# Point mutations in a nanobody designed against an archaeal DUF5615 protein

The starting design was a nanobody that sat against a largely helical surface of an archaeal DUF5615 domain-containing protein, using all three complementarity-determining regions (CDRs) and part of its framework. The structures and binding effects described here were a prediction model's presumably reasonable estimates, and none was measured.

Target sequence: MKFKIDENLPFILKKLIEKEGNFEVDSVYYEGLAGITDIRLLEVCFKEKRILITLDTDFITTDQSHYGIIILRSRKQGKNAIRALFTDFLNNFTLEESKKKITIIEPTQIRIRND

Starting nanobody: QVQLVESGGALVQPGGSLRLSCAASGFTFNSYTYSWYRQAPGKEREWVAAISNIRGYISYEDSVKGRFTISRDDARNTVYLQMNSLKPEDTAVYYCARKVIDGDTRTHYWGQGTQVTVSS

Predicted complex (target, then binder):
């Protein structure tokens, strides 16, 4: 499975995903895609068969085609808070559960929406 | 040292049922997730089902929903996969996996697998 981390997410998430298995992780920042629109970003992810990981809650209501979207809803924006939130998700769920679904990770719950 | 041993794989006719077991040893009770995976000849290993010990979250791959049931017995340190209404497409080696959390480290353990064959 393949992932793309949005430009606003800490790079430690790449390491966390790679430790979960044989996953390929790409980054908007290091691929030179900074400033890309939400529509275009999701197009790139869909074409590449990548699950998008983002802080942007606008994706919750998307009707655009996707290969999966993981949305981190943190009350705090610091790298440690985002790392902790994603680590809690990884402790309780498998990354395969996110394929072709919209997964919303919150401090108190994890919600999964089918398309 | 964590060790996982799957059992219960067999040859069964279409429409039949099997119960797979995964016995875990060599660890203390901590936060963890059990998963079942399967791999048919010439295909990639695919996720089948998962169960968490914290909130009892249970999830299934779409093709097995309503036919397969994952469960666990914490006292026996065992995870089960009840497989009903078996189809030839379910033929595979089934693997139990366990994710163990130790601080910032997550370690994945795999069993050796058990063969399930669905054929007339």
């Amino acid at each position: 499975m393949k992932f793309k981390i949005d430009e606003n997410l800490p790079f430690i998430l790449k390491k966390l995903i790679e430790k979960e298995g044989n996953f390929e992780v790409d980054s908007v920042y290091y691929e030179g895609l900074a400033g890309i629109t939400d529509i275009r970003l999701l197009e790139v992810c869909f074409k590449e068969k990548r699950i998008l990981i983002t802080l942007d809650t606008d994706f919750i209501t998307t009707d655009q085609s996707h290969y999966g979207i993981i949305i981190l809803r943190s009350r705090k924006q610091g790298k440690n808070a985002i790392r902790a939130l994603f680590t809690d998700f990884l402790n309780n769920f498998t990354l395969e559960e996110s394929k072709k679904k919209i997964t919303i990770i919150e401090p108190t719950q994890i919600r999964i929406r089918n398309d | 040292q964590v060790q996982l041993v799957e059992s219960g794989g067999a040859l069964v006719q279409p429409g039949g049922s099997l119960r797979l077991s995964c016995a875990a040893s060599g660890f203390t009770f901590n936060s963890y997730t059990y998963s079942w995976y399967r791999q048919a000849p010439g295909k990639e290993r695919e996720w089948v089902a998962a169960i968490s010990n914290i909130r009892g979250y249970i999830s299934y791959e779409d093709s097995v929903k309503g036919r397969f049931t994952i469960s666990r017995d914490d006292a026996r340190n065992t995870v089960y996969l009840q497989m009903n209404s078996l189809k030839p497409e379910d033929t595979a080696v089934y693997y139990c996996a366990r994710k163990v959390i130790d601080g910032d480290t997550r370690t994945h353990y795999w069993g050796q697998g058990t063969q399930v064959t669905v054929s007339s």

Residues were numbered sequentially along each chain, without an antibody scheme. The binder's CDR3 gathered Lys99, Arg106 and His108 around target Glu20, while CDR1 and CDR2 lay along target Asn91, Asn92, Phe93 and Glu97. From the framework, Tyr37 and Trp47 rested against target Glu96.

## T33V

In the binder's CDR1, Thr33 hydrogen-bonded to the backbone of target Asn91. With T33V, the binder was predicted to bind more readily, and this design became the running best. Valine lay against target Asn92 and Phe93, although binder Ser52 lost its bond to the Asn92 side chain. Nonpolar packing apparently suited this site better than a hydroxyl did.

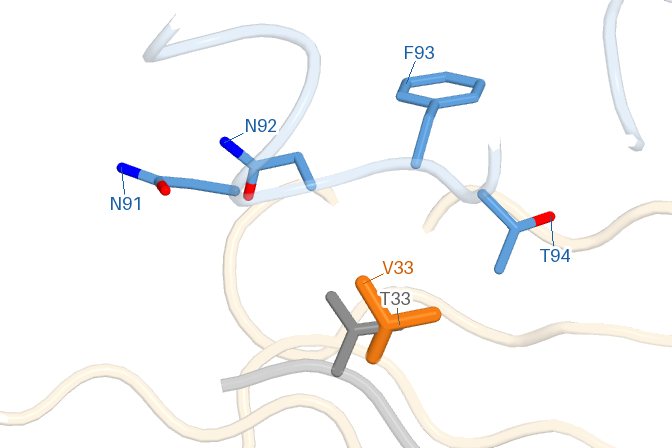
T33V, with the old side chain in gray, the new in orange, and target Asn91, Asn92, Phe93 and Thr94 in blue. The close-ups each come from a single predicted structure, whose polar contacts are dashed; the discussion ignores those that don't recur across predictions.

## R106T

Arg106 in CDR3 formed a salt bridge with target Glu20 and touched Leu90 and Asn91. Relative to the running best, modelled binding deteriorated with R106T. The complex could not be placed reliably, but threonine presumably lacked the reach and charge to replace arginine.

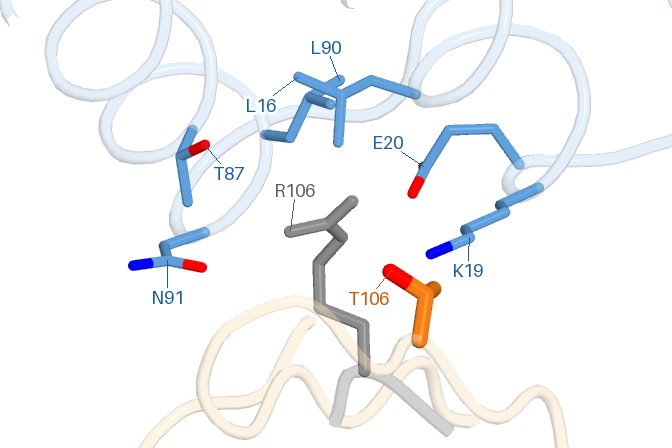
R106T beside target Glu20, Leu90 and Asn91.

## Y57I

Tyr57 in CDR2 lay against target Phe93 and Ile110 and hydrogen-bonded to the Ile110 backbone. Predicted affinity for the Y57I variant went down. Isoleucine kept only the Phe93 contact, suggesting that tyrosine's hold on Ile110 mattered.

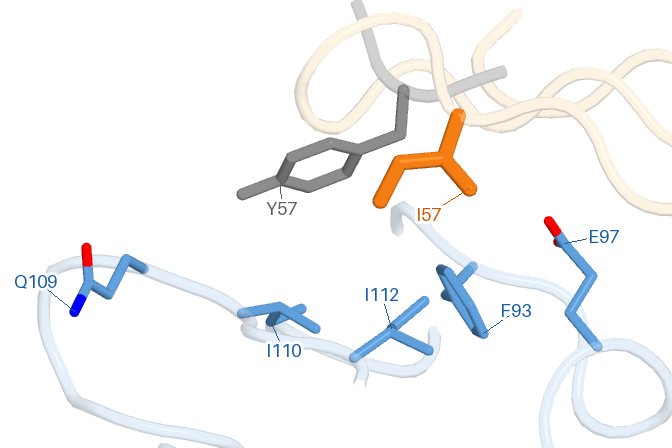
Y57I near target Phe93 and Ile110.

## K99F

Lys99 in CDR3 paired with target Glu20 and donated hydrogen bonds to the backbone of Leu90 and Phe93. Modelling suggested that, upon K99F, the binder lost a great deal of affinity. No dependable arrangement emerged. A site offering a carboxylate and backbone carbonyls probably called for an ammonium group, which a phenyl ring could not replace.

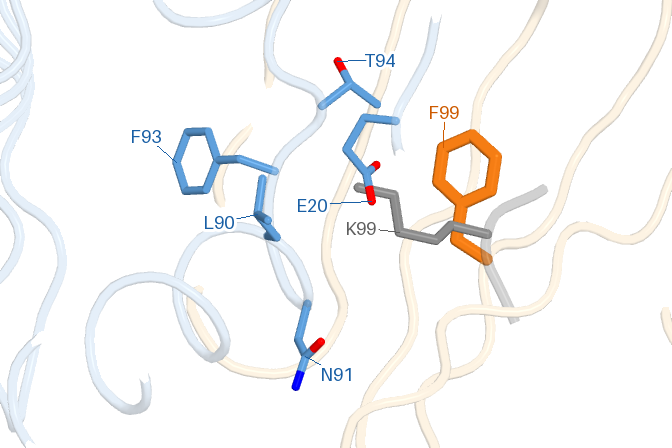
K99F among target Glu20, Leu90 and Phe93.

## S59Y

Ser59 in CDR2 touched target Glu97 and hydrogen-bonded to it. For the S59Y variant, computed affinity fell sharply relative to the running best. Its binding geometry was uncertain, though a broad, rigid ring may have fitted poorly beside the glutamate.

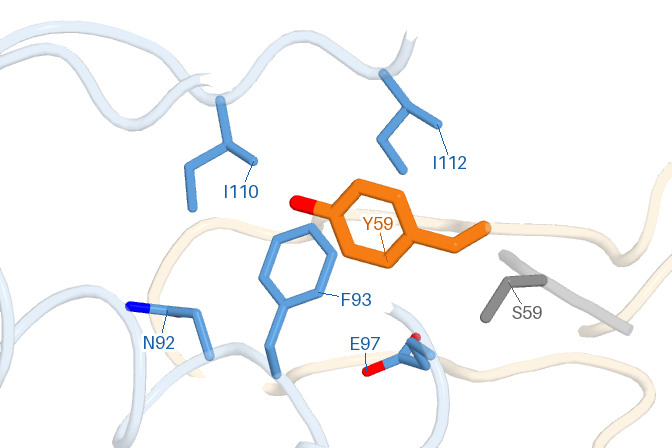
S59Y near target Asn92, Phe93 and Glu97.

## A50Y

Ala50 in CDR2 only grazed target Glu97. Adding A50Y was expected to make binding much weaker. The model gave no trustworthy placement, and the space around alanine may simply have been too small for tyrosine.

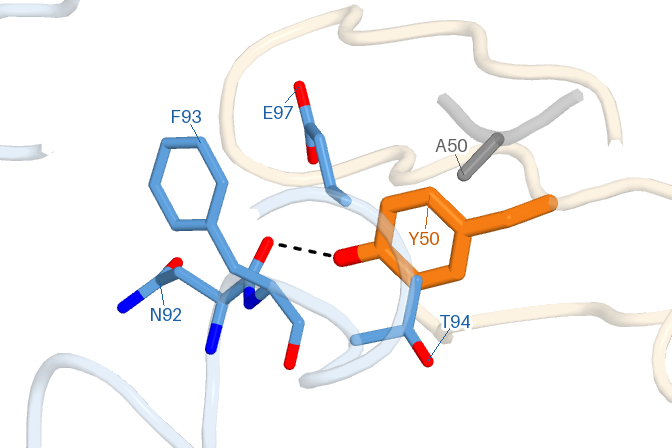
A50Y facing target Phe93, Thr94 and Glu97.

## S52G

In the running best, Ser52 of CDR2 hydrogen-bonded to the backbone of target Asn92. Carrying S52G, the binder was predicted to bind far less readily. Its contacts could not be assigned, but glycine removed the hydroxyl and may also have loosened the loop.

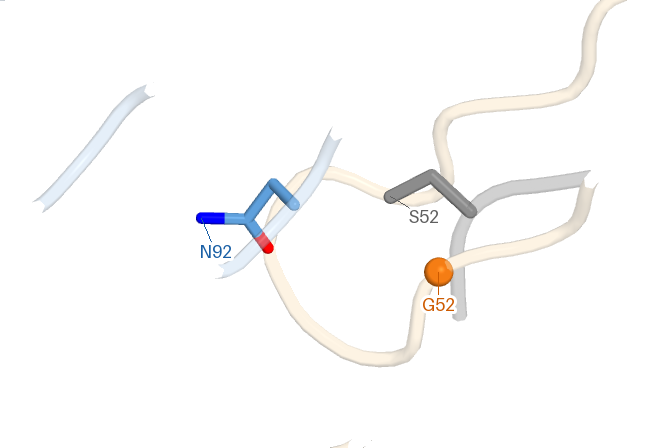
S52G next to target Asn92.

## Y57L

Y57L replaced the binder tyrosine that bridged target Phe93 and Ile110. Modelled binding deteriorated against the running best. Leucine touched only Phe93, and binder Tyr37 lost its packing against target Glu96. As with isoleucine, hydrophobicity alone seemed insufficient.

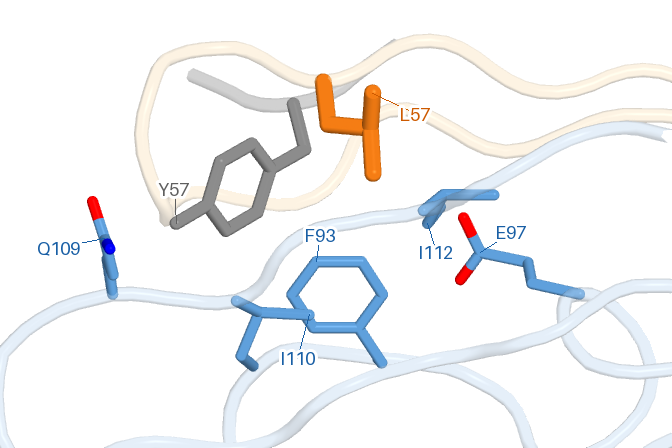
Y57L beside target Phe93 and Ile110.

## S52Y

S52Y put an aromatic ring where the binder's serine had bonded to the backbone of target Asn92. Predicted affinity went down steeply, and the complex was poorly defined. Taken with the glycine result, this suggested that the position needed a side chain both small and polar.

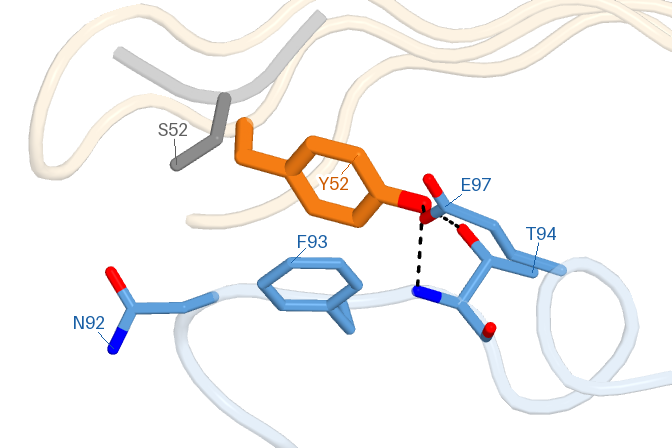
S52Y near target Asn92 and Phe93.

## Y57W

Y57W enlarged the binder ring that met target Phe93 and Ile110. Modelling suggested a loss of affinity. Tryptophan still touched both residues but made no hydrogen bond to the Ile110 backbone, and a new bond from binder His108 to the target Glu20 backbone did not compensate. Tyrosine's hydroxyl therefore appeared to matter alongside its ring.

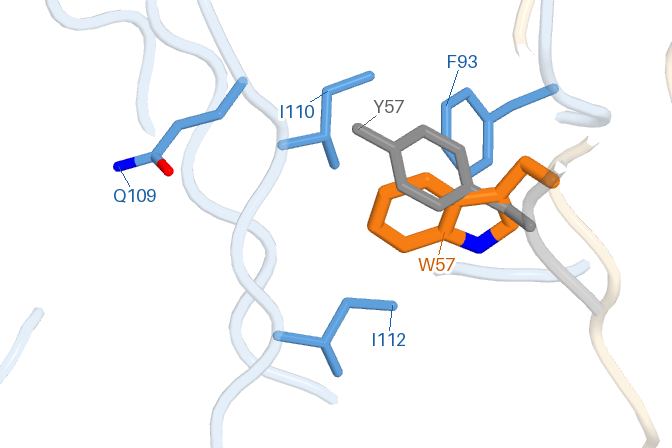
Y57W against target Phe93 and Ile110.

## S59R

S59R exchanged the binder serine bonded to target Glu97 for a long, positively charged residue. Computed affinity rose, and the mutation joined T33V in the running best. Arginine formed a salt bridge with Glu97, lay against target Phe93 and hydrogen-bonded to the Asn92 backbone, while binder Asp62 gained a salt bridge with target Lys101. Flexibility and complementary charge probably let arginine settle where tyrosine had not.

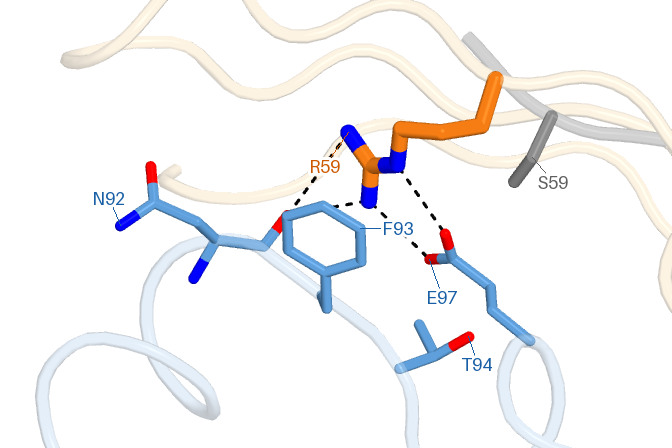
S59R among target Asn92, Phe93 and Glu97.

## Y57S

Binder Tyr57 now touched target Asn92 as well as Phe93 and Ile110, and kept its backbone bond. Adding Y57S was expected to weaken binding greatly. No reliable complex was obtained. Serine offered a hydroxyl, but presumably had neither the length to deliver it to Ile110 nor the surface to cover Phe93.

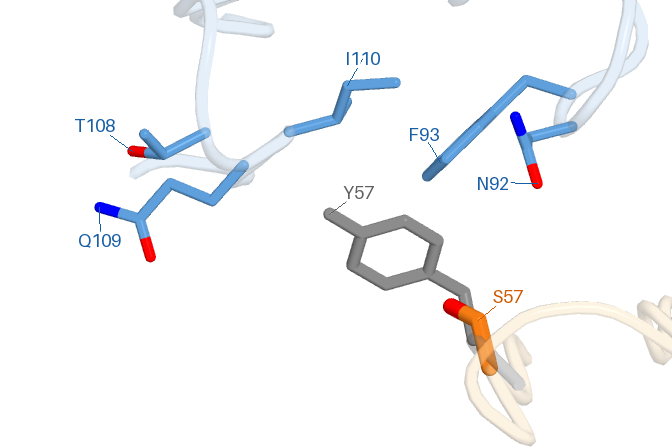
Y57S laid onto the earlier design's pose, near target Asn92, Phe93 and Ile110.

## Y34S

Tyr34 in CDR1 made no persistent contact with the target. With Y34S, the binder was predicted to bind far more readily, and the mutation was carried forward. Serine made no persistent contact either, so direct interactions did not explain the gain. Elsewhere, binder Ile54 came against target Asn91, and binder His108 gained hydrogen bonds to the side chain and backbone of target Glu20. Removing the ring may have let the neighbouring loops settle differently.

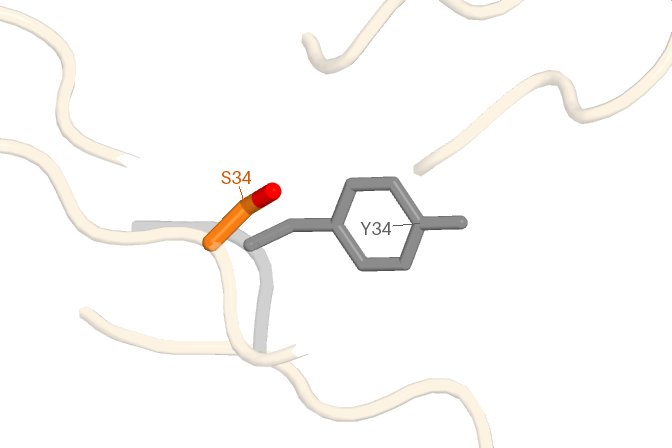
Y34S, with no target residue close enough to be drawn.

## R106S

Binder Arg106 now paired with target Glu20, touched Leu90 and hydrogen-bonded to Asn91. Relative to the running best, modelled binding deteriorated with R106S. Serine made only a hydrogen bond to Glu20, and binder His108 lost its bond to that side chain. As with threonine, a short neutral residue seemed a poor substitute for arginine.

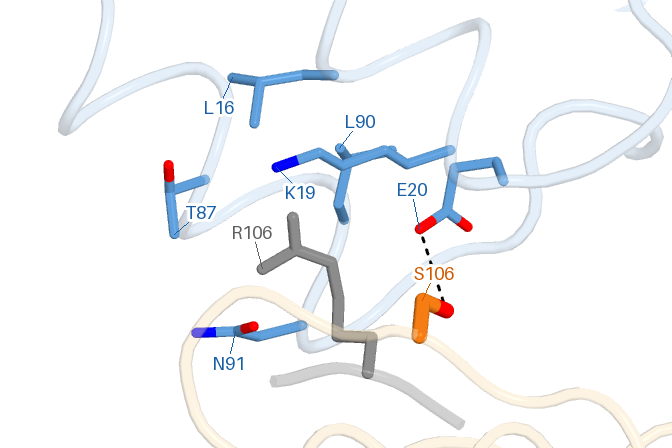
R106S beside target Glu20, Leu90 and Asn91.

## S35N

Ser35 in CDR1 made only glancing contact with target Thr94. Predicted affinity for the S35N variant dropped sharply. Asparagine hydrogen-bonded to Thr94, and binder Lys99 gained packing against target Glu20. However, binder Arg106 lost its Glu20 salt bridge and its contact with target Leu90, and binder His108 lost its bond to the Glu20 side chain. The larger residue may have won a local bond at the cost of disturbing CDR3.

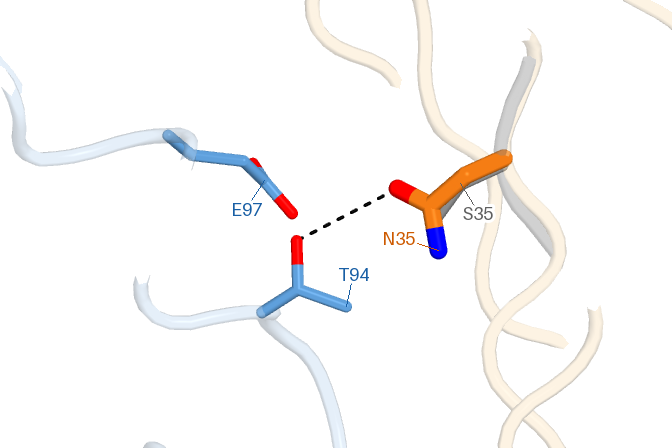
S35N near target Thr94 and Glu97.

## R59V

Binder Arg59 engaged target Asn92, Phe93 and Glu97. Modelling suggested that, upon R59V, the binder suffered a large loss of affinity. Valine touched Phe93 and Glu97 but made neither the salt bridge nor the backbone bond. Binder Arg55 also lost its bond to the target Thr108 backbone, and binder Tyr57 released target Ile110, so arginine had probably helped to seat CDR2 as a whole.

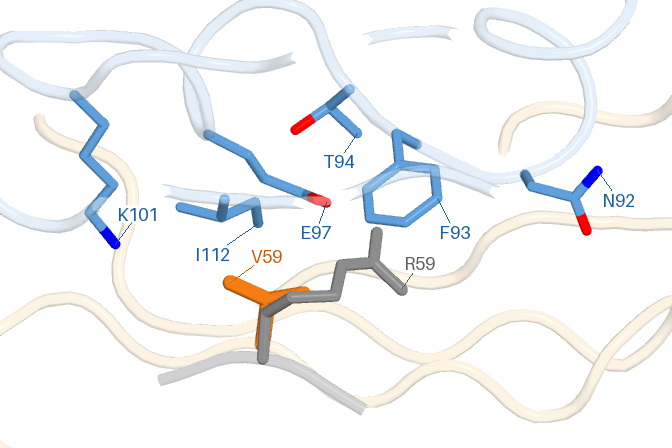
R59V among target Asn92, Phe93 and Glu97.

## T33V, Y34S and S59R together

The best design overall carried T33V, Y34S and S59R. Its interface was modelled with confidence, and its predicted binding was far better than that of the starting nanobody.

Final nanobody: QVQLVESGGALVQPGGSLRLSCAASGFTFNSYVSSWYRQAPGKEREWVAAISNIRGYIRYEDSVKGRFTISRDDARNTVYLQMNSLKPEDTAVYYCARKVIDGDTRTHYWGQGTQVTVSS

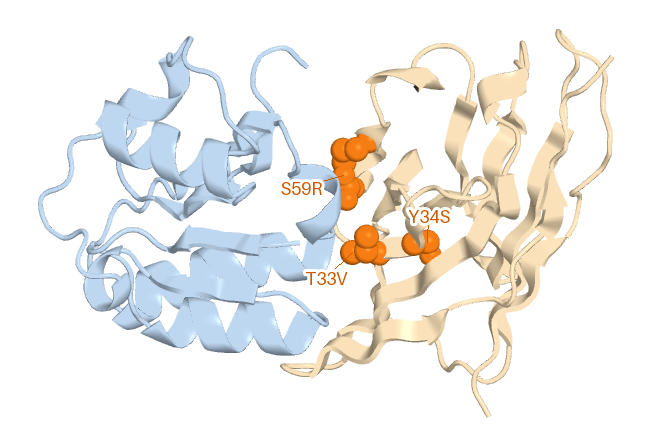
The final complex, with the target in pale blue, the binder in pale orange and the side chains that differ from the start as orange spheres.

The predictions favored a binder that met the target's acidic residues with long, positively charged side chains: Lys99 and Arg106 at target Glu20, supported by His108, and Arg59 at target Glu97. Around target Phe93, they favored a compact nonpolar valine at binder position 33 and a tyrosine at 57, which combined ring packing with a bond to the target Ile110 backbone. Framework Tyr37 and Trp47 stayed against target Glu96, although neither was varied.

Elsewhere in the binder, the predictions preferred small residues, with serine at 34, 35 and 52 and alanine at 50. They argued against aromatic rings at 50, 52, 59 and 99, against glycine at 52, and against trading the basic side chains for short neutral ones. They also disfavored gaining a hydrogen bond at the expense of the network around target Glu20.